# Mutating an antibody against a cyclophilin-like protein

The target is a cyclophilin TM1367-like domain-containing protein from Oceanospirillaceae.

Target sequence (residues named without a prefix): MNMLSVRINEQQVRLVLRNNQIARAIADIVPFKARVRRWGDTLMFDCPLPVIPQTNIGETELSPGDVAFWSDGSSIIMGFGPTPLSSGREIRLAHPSTVWADALDDLAAFADIRTGCEVEVDLETDLKHSPVKTASGQ

Starting Fv (heavy chain H:, light chain L:, each numbered sequentially): VH: EVQLLESGGGLVQPGGSLRLSCAASGLDFDWYAMTWVRQAPGKGLEWVSGIFASSGRIYYADSVKGRFTISRDNSKNTLYLQMNSLRAEDTAVYYCAKADFELLPLDYWGQGTLVTVSS VL: DIQMTQSPSSLSASVGDRVTITCRSSQGINEAVAWYQQKPEKAPQSLIYAADKLQSGVPSRFSGSGSGTDFTLTISNLQPEDFATYYCQQTYRVRSTFGGGTKVEIK

Predicted complex (target, then binder):
């Protein structure tokens, strides 16, 4: 099972990849860094794909844990609450986007992240195989 | 307050070139996508081109692709439109506009600059 | 590209009237519609976004509605300053498109 990690400041969320072209394309370019843009309770950041896969029109409303990709903007979107377009609690997107991964951790871990914070996306190891965190080991 | 000010319009012959500028103030320019929209005399609005804030990705209307080049200089808070191989149908008032979120919707507009392409 | 068909192209009305302008998209676009007002010799101004949300500073006599393919801008109690041209815009895709406009004139 392929997993990615998304780290912003001291927060980290693990992503489980879906079986689609977008997920494979993103996995092929990690690691990469970007700057997040906050819009309501969503974060968006550039994903530097060299070739953007052609896909069907995506979703404009996300379920909790959905991690989406906006093809027109070549951007990853993570939502954890309402946006300026929401009428209630729904995660309403400005642009149709394709869900390519599912967050294993609660995306609300990013609730205090502001525009301009650096994000790093990288491969994630299995929890059982994660490195032991020591000063000398990593 | 956000202010956008276009310049560079004028009279040009078919096949000629012009460069439009849009000076922005009152915003953190680096974080907003910018757009050109034009309006031919007595006609409606036509989206021309847009440029994303961070990725620098660029989109053009089919009517101008290959002839127009959008660019931005974030150090000068300025948006540009280089217009080459101009045609009579490019005659219009050209507006720059700021997107609220990555090219849509357009919440602040400049006053426009007139481009006239005539022999 | 997504086509936006706006109607009517013009209408005549008196101060105090209620006017309705419609816009139809060539495909479903959820609530991704903005409305603009343009007075002669002026740049457009944003009125409505997301089909029914009022821009800051816009009088409450303006309202928007619709979802999917059919959208409406309504002006209640028309005022002299409301005689202008109105445009809808699909905000669903980045290659955006405008409706053809509706000119609201004094009867």
């Amino acid at each position: 099972m392929n997993m990615l990690s998304v780290r912003i400041n001291e927060q980290q969320v693990r992503l489980v990849l879906r079986n689609n072209q977008i997920a494979r394309a993103i996995a092929d370019i990690v690691p990469f860094k970007a700057r997040v843009r906050r819009w309501g309770d969503t974060l968006m950041f550039d994903c530097p794909l060299p070739v953007i896969p052609q896909t069907n029109i995506g979703e404009t409303e996300l379920s909790p844990g959905d991690v989406a990709f906006w093809s027109d903007g070549s951007s990853i979107i993570m939502g954890f609450g309402p946006t300026p377009l929401s009428s209630g609690r729904e995660i309403r997107l400005a642009h149709p986007s394709t869900v390519w991964a599912d967050a294993l951790d609660d995306l609300a871990a990013f609730a205090d992240i502001r525009t301009g914070c650096e994000v790093e996306v990288d491969l994630e190891t299995d929890l059982k195989h994660s490195p032991v965190k020591t000063a000398s080991g990593q | 307050e956000v202010q956008l000010l276009e310049s560079g319009g004028g009279l040009v012959q078919p096949g000629g070139s012009l460069r439009l500028s849009c000076a922005a103030s009152g915003l953190d320019f680096d974080w907003y996508a910018m757009t050109w929209v034009r309006q031919a005399p007595g006609k409606g609005l036509e989206w021309v081109s847009g440029i994303f804030a961070s990725s620098g990705r660029i989109y053009y209307a089919d009517s101008v692709k290959g002839r127009f080049t959008i660019s931005r200089d974030n150090s000068k808070n300025t948006l540009y439109l280089q217009m080459n191989s101009l045609r009579a149908e490019d005659t219009a008032v050209y507006y720059c506009a700021k997107a609220d979120f990555e090219l849509l919707p357009l919440d602040y507009w400049g006053q426009g600059t007139l481009v006239t392409v005539s022999s | 590209d997504i086509q936006m068909t706006q109607s009517p192209s013009s209408l005549s009305a008196s101060v105090g009237d209620r006017v309705t302008i419609t816009c139809r998209s060539s495909q479903g676009i959820n609530e991704a519609v903005a409305w603009y007002q343009q007075k002669p010799e002026k740049a457009p101004q944003s009125l409505i976004y997301a089909a029914d949300k009022l821009q800051s500073g816009v009088p409450s006599r303006f309202s928007g509605s619709g979802s999917g393919t059919d959208f409406t801008l309504t002006i209640s109690n028309l005022q002299p300053e409301d005689f202008a041209t109105y445009y809808c815009q699909q905000t669903y895709r980045v290659r955006s498109t405008f409706g053809g406009g509706t000119k609201v004139e004094i009867k």

All structures and outcomes here come from computation, not from measurement.

## The second and third CDRs

What happens when CDR-H2 takes both H:Ser54 to Asp and H:Ser55 to Ile? The modelled interaction gets much weaker, and the starting design remains the parent for the next step. H:Ser55 rests against the target's Asp46, which H:Ser54 grazes, but the mutant cannot be placed reliably. Charge repulsion or crowding could be responsible, and the paired change cannot separate them.

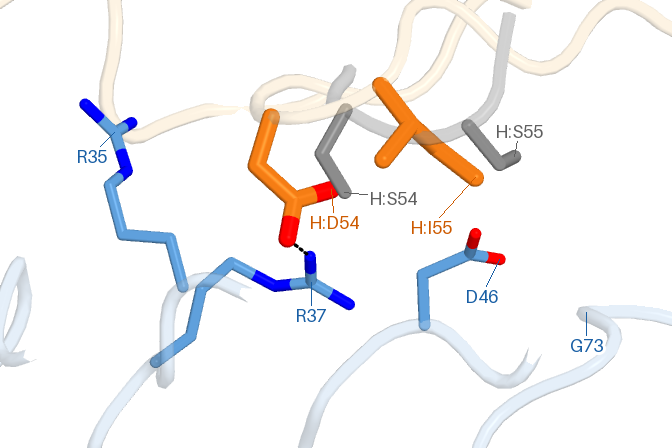
H:Ser54 to Asp and H:Ser55 to Ile, with old side chains gray, new ones orange, and target Arg35, Arg37, Asp46 and Gly73 blue. Here and below, any dashes link polar atoms that lie close in one sampled model; the text counts only contacts that most of the models share.

How does L:Tyr92 to Met fare in CDR-L3? The prediction hardly moves, so the parent stays. Methionine keeps tyrosine's contact with Pro96 but loses Ile57. Elsewhere, H:Tyr59 stops packing against Asp72 and L:Asn30 loses its hydrogen bond to Thr60, apparently at little cost.

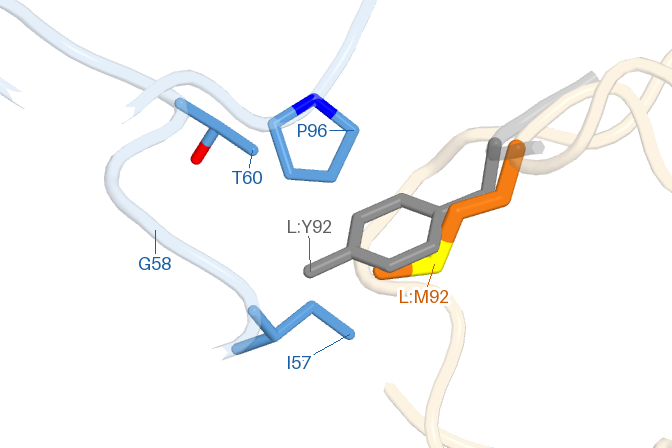
L:Tyr92 to Met, with target Ile57, Thr60 and Pro96.

What follows from H:Leu104 to Asp in CDR-H3? There is a large predicted loss, and leucine is retained. It lies against His95, whereas the mutant has no dependable pose. A likely reason is the cost of drawing a carboxylate out of water into a nonpolar side chain's place.

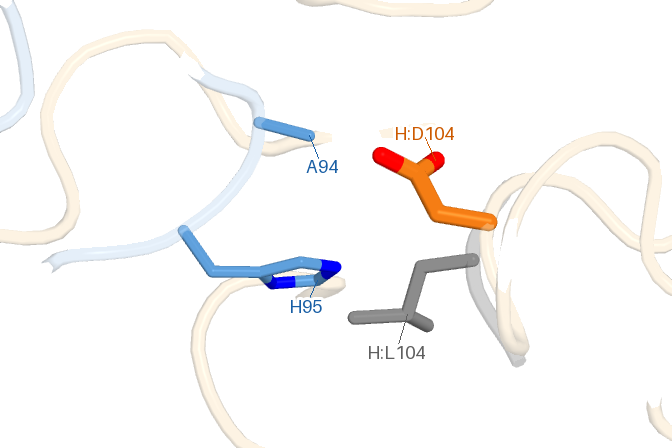
H:Leu104 to Asp, with target Ala94 and His95.

What of H:Phe52 to Leu, H:Phe101 to Met and H:Glu102 to Tyr together? The combination is computed to be favorable and becomes the parent. H:Tyr102 keeps glutamate's contacts with Met44 and Trp70 and adds packing and a backbone hydrogen bond to His95, which L:Tyr92's backbone now bonds to as well. H:Met101 holds Trp39 and Met44 but trades Ala94 and His95 for Arg37.

CDR-H2 loosens: H:Leu52 leaves Trp70 and only brushes Asp72 and Gly73, H:Ser55 eases off Asp46, and H:Arg57 releases Ser74. Replacing a charge with a ring beside Met44 and Trp70 may outweigh this, though no mutation is isolated.

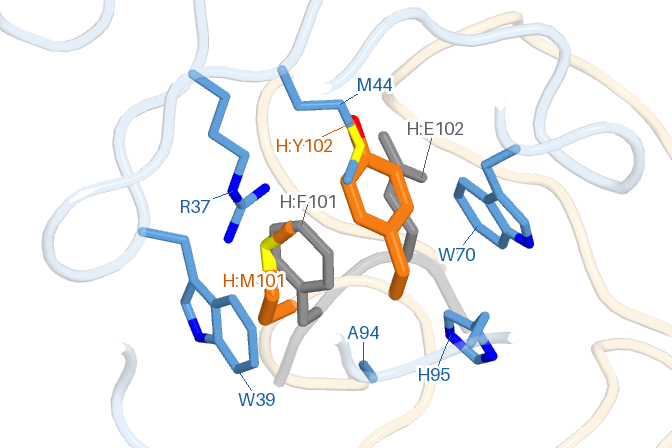
H:Glu102 to Tyr and H:Phe101 to Met, with target Arg37, Trp39, Met44, Trp70 and His95.

What does L:Val94 to Pro do? It weakens the modelled interaction and is dropped. Both residues sit against Asp72, so the contacts do not explain the loss. Proline lacks a backbone NH and restricts loop shape, either of which might matter.

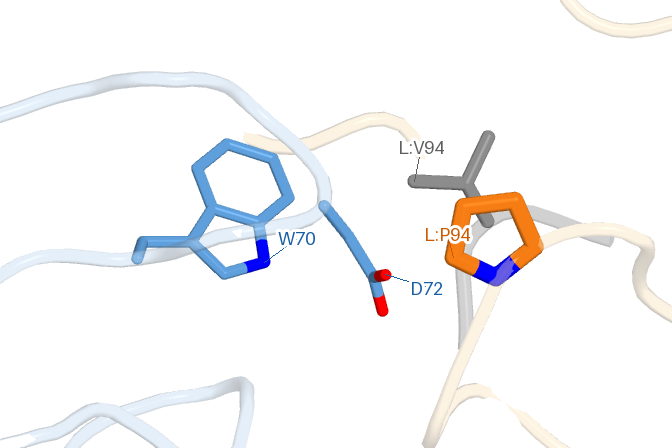
L:Val94 to Pro, with target Trp70 and Asp72.

How does the reversion H:Met101 to Phe turn out? It brings a predicted gain and is carried forward. Either side chain touches Arg37, Trp39 and Met44, but the rigid ring may seat its neighbors better: H:Tyr102 gains a hydrogen bond to the Ala94 backbone, and H:Arg57 meets Ser74 again.

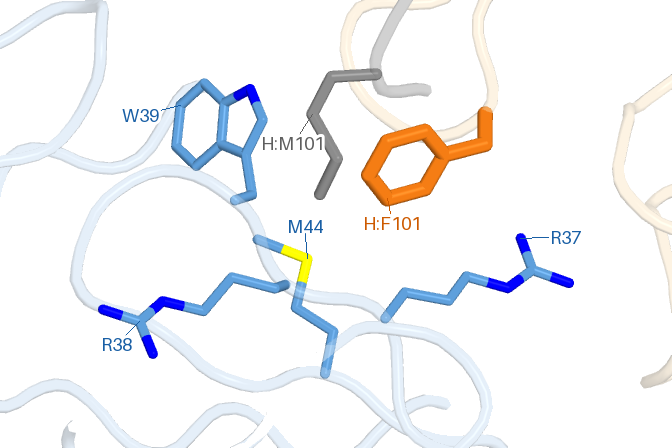
H:Met101 to Phe, with target Arg37, Trp39 and Met44.

## Around the target's Trp70 and Asp72

What is the effect of H:Tyr59 to His? The modelled interaction gets stronger, making this the parent. Both rings lie against Asp72 and hydrogen-bond to its backbone. The smaller histidine may suit this acidic spot, but the unchanged contacts leave the cause open.

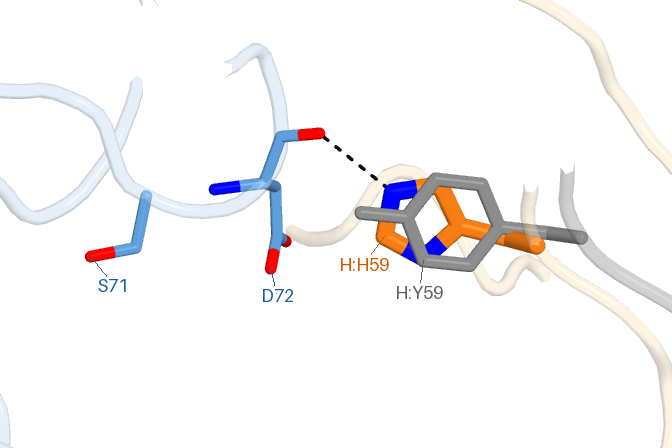
H:Tyr59 to His, with target Ser71 and Asp72.

What about the reversion H:Leu52 to Phe? It is computed to be about neutral, and leucine stays. Leucine now touches Gly73, while phenylalanine also reaches Trp70 and Asp72. H:Arg57 adds a hydrogen bond to the Ser71 backbone, and L:Glu31 a salt bridge to Arg92. Extra contacts evidently need not improve a prediction.

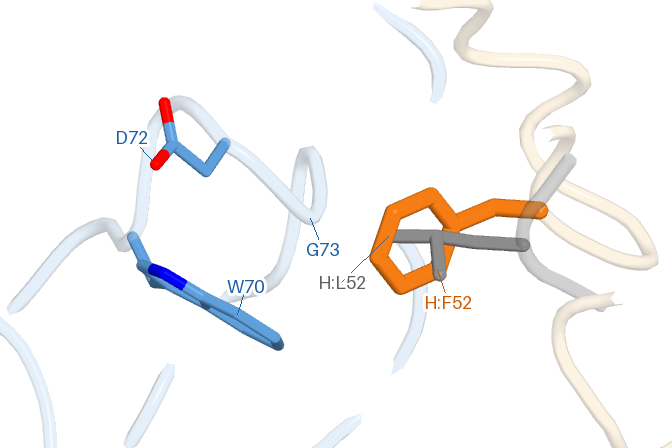
H:Leu52 to Phe, with target Trp70, Asp72 and Gly73.

How do H:Tyr102 to Lys and L:Val94 to Asp fare as a pair? They are computed to be strongly unfavorable and are discarded. In the parent, H:Tyr102 nestles among Trp39, Met44, Trp70, Ile77, Ala94 and His95, while L:Val94 touches Trp70 and Asp72 and bonds to the latter through its backbone. The mutant yields no trustworthy pose. Lysine in a largely nonpolar pocket and aspartate beside Asp72 are both plausible causes.

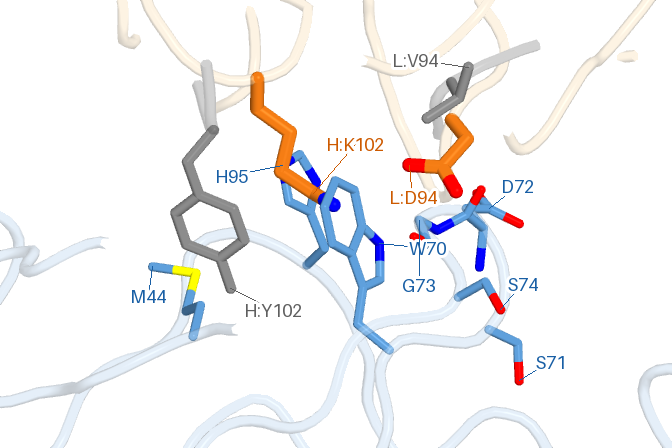
H:Tyr102 to Lys and L:Val94 to Asp laid onto the parent's pose, with target Met44, Trp70, Asp72 and His95.

## Around the target's Arg37, Met44 and Asp46

What comes of H:Tyr102 to Phe? The modelled interaction is essentially unchanged, and the parent is kept. Removing the hydroxyl removes the bond to Ala94, and the ring now lies against Arg37, Trp39 and Met44. The backbone bond to His95 survives, while H:Phe101 picks up Trp70 and H:Arg57 picks up Gly73. The hydroxyl appears dispensable.

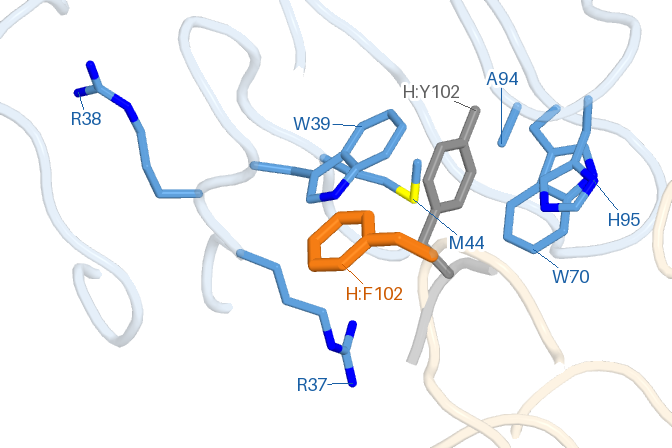
H:Tyr102 to Phe, with target Arg37, Trp39, Met44, Ala94 and His95.

What if H:Phe101 to Tyr comes with L:Thr91 to Ser and L:Tyr92 to Asp? A large predicted loss follows, and none is kept. The parent's H:Phe101 touches Arg37 and Met44, both light-chain residues bond to His95 through their backbones, and L:Tyr92 covers Pro96. Added polarity may disturb these patches, but with no reliable mutant structure and simultaneous changes, the cause is uncertain.

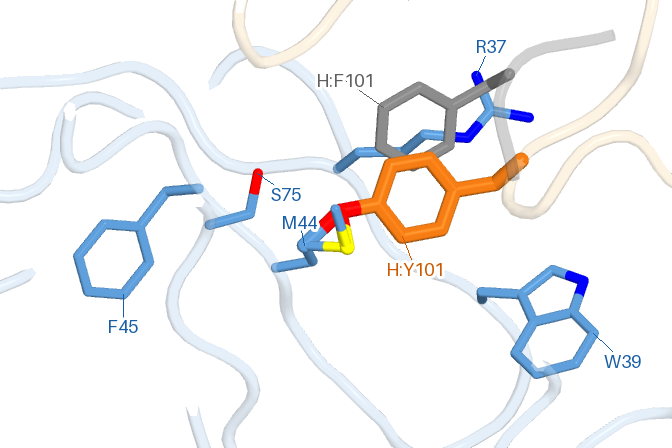
H:Phe101 to Tyr, with target Arg37, Trp39 and Met44.

How does H:Ser55 to Lys compare with the parent? The prediction is level, so serine remains. It only skims Asp46 and Pro48, and lysine finds no lasting partner. A nearby opposite charge does not guarantee a salt bridge.

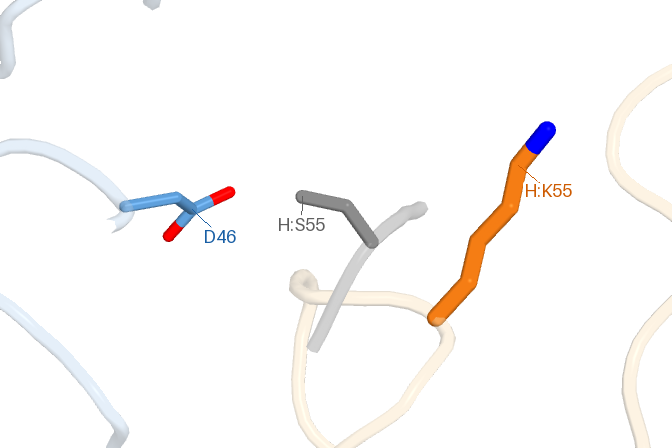
H:Ser55 to Lys, with target Asp46.

What results from H:Trp31 to Glu, H:Tyr102 to Trp and L:Asn30 to Leu? The set is computed to be unfavorable and is left behind. H:Glu31 retains the backbone bond to Arg37 but loses tryptophan's packing across Arg35, Arg37, Thr115 and Gly116. H:Trp102 keeps Trp39, Met44 and the His95 bond while giving up the rest of the pocket. New contacts, L:Leu30 with Thr60, H:Leu103 with Ala94 and L:Lys53 with Leu85, seem not to compensate, though no single mutation can be blamed.

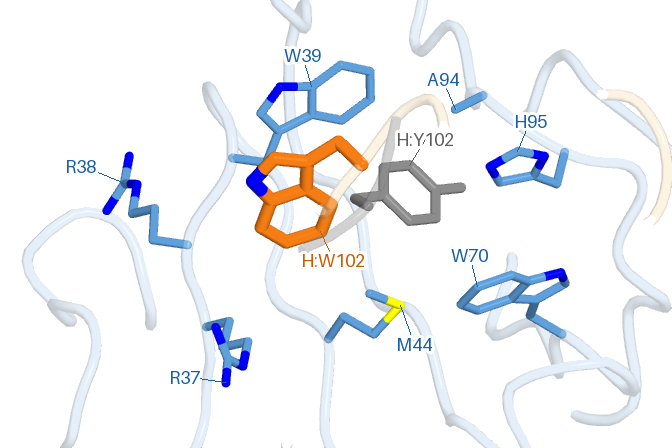
H:Tyr102 to Trp, with target Trp39, Met44, Trp70 and His95.

## Around the target's His95 and Pro96

How do H:His59 to Tyr, L:Lys53 to Gln and L:Tyr92 to Leu act together? The modelled interaction gets far weaker, and the parent stands. H:Tyr59 keeps the bond to Asp72 but not the packing, and L:Leu92 keeps Pro96 but not the bond to His95. L:Gln53, like lysine, stays peripheral. H:Tyr32 gains contact with Arg37, as do L:Tyr49 and L:Ala50 with Leu85. Undoing the earlier histidine gain probably contributes, but each mutation's share is unknown.

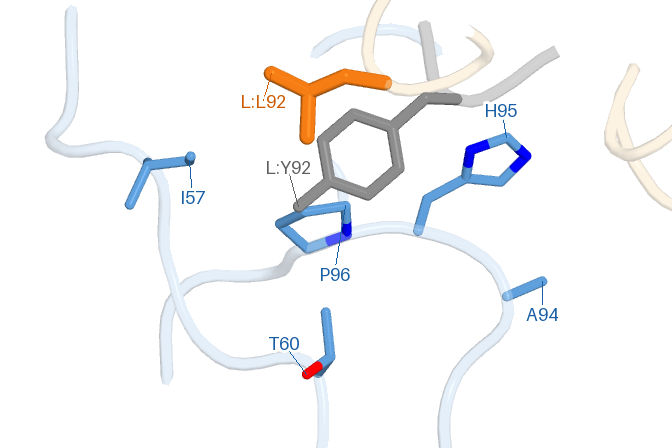
L:Tyr92 to Leu, with target Thr60, His95 and Pro96.

What does L:Tyr92 to Ile do alone? It gives a predicted loss and is not adopted. The Pro96 contact and backbone bond to His95 persist, although H:Arg57 loses Ile52. Methionine was tolerated in an earlier parent, so isoleucine's branched shape may be at fault, but the local contacts do not show this.

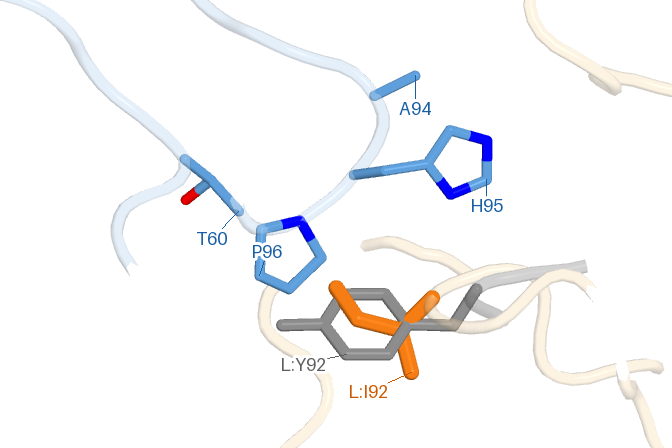
L:Tyr92 to Ile, with target Thr60, His95 and Pro96.

And H:Tyr102 to Leu? The modelled interaction weakens, so tyrosine stays. Leucine keeps Met44, Ala94 and the backbone bond to His95, but loses the Ala94 hydrogen bond and packing against Trp39, Trp70, Ile77 and His95. Since phenylalanine managed without a hydroxyl, the missing ring is the likelier cause.

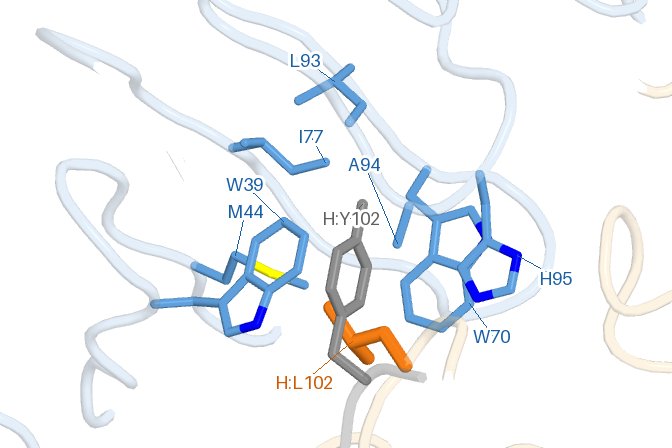
H:Tyr102 to Leu, with target Trp39, Met44, Trp70, Ile77 and Ala94.

What happens when H:Phe29 to Asp accompanies H:Tyr102 to Phe? The pair produces a predicted gain and is kept. H:Phe102 again lies against Arg37, Trp39 and Met44 with its backbone bonded to His95, and H:Phe101 reaches Trp70. That mutation was neutral alone, which points to H:Asp29, at least in this pairing.

Neither residue at heavy position 29 steadily touches the target, so the effect is presumably indirect. H:Trp31 loses its backbone bond to Arg37, while H:Arg57 bonds to the Ser71 backbone and L:Glu31 pairs with Arg92. Those additions also came with H:Leu52 to Phe, without benefit, so they are an incomplete explanation.

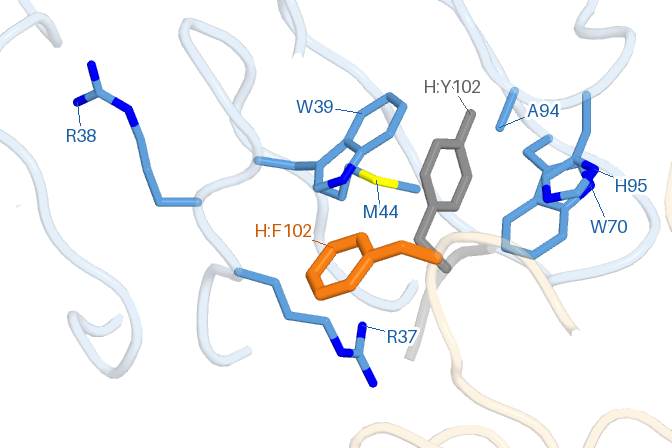
H:Tyr102 to Phe, with target Arg37, Trp39, Met44, Trp70 and His95.

## The whole interface

That step yields the best design overall, with a modelled interaction far stronger than at the start and a confidently predicted interface. Its net mutations are H:Phe29 to Asp, H:Phe52 to Leu, H:Tyr59 to His and H:Glu102 to Phe.

Final Fv: VH: EVQLLESGGGLVQPGGSLRLSCAASGLDDDWYAMTWVRQAPGKGLEWVSGILASSGRIHYADSVKGRFTISRDNSKNTLYLQMNSLRAEDTAVYYCAKADFFLLPLDYWGQGTLVTVSS VL: DIQMTQSPSSLSASVGDRVTITCRSSQGINEAVAWYQQKPEKAPQSLIYAADKLQSGVPSRFSGSGSGTDFTLTISNLQPEDFATYYCQQTYRVRSTFGGGTKVEIK

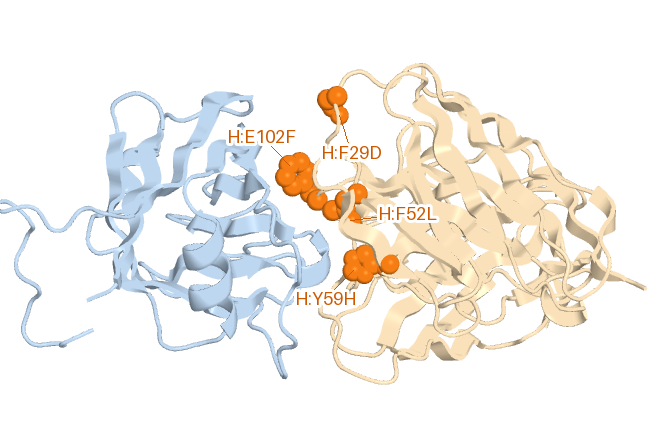
The final complex, with the target pale blue, the binder pale orange and side chains that differ from the start as orange spheres.

The predictions favor a nonpolar CDR-H3 against the target's Trp39, Met44, Trp70 and His95: phenylalanine over methionine at H:101, phenylalanine or tyrosine over leucine at H:102, and leucine over aspartate at H:104. Backbone hydrogen bonds from H:102, L:91 and L:92 converge on His95.

Beside Asp72, which forms a salt bridge with L:Arg93, they favor histidine at H:59 and valine over proline at L:94. Against Pro96, L:92 accepts tyrosine or, in the starting background, methionine, while isoleucine is disfavored. H:Trp31 offers broad packing around Arg35 and Thr115, though it is never changed alone, and H:Asp29 seems to help indirectly. H:52 tolerates leucine or phenylalanine, and H:55 serine or lysine.

Above all, the predictions argue against putting charge where nonpolar or aromatic side chains meet the target. H:Leu104 to Asp shows this directly, and the combined mutations are consistent with it.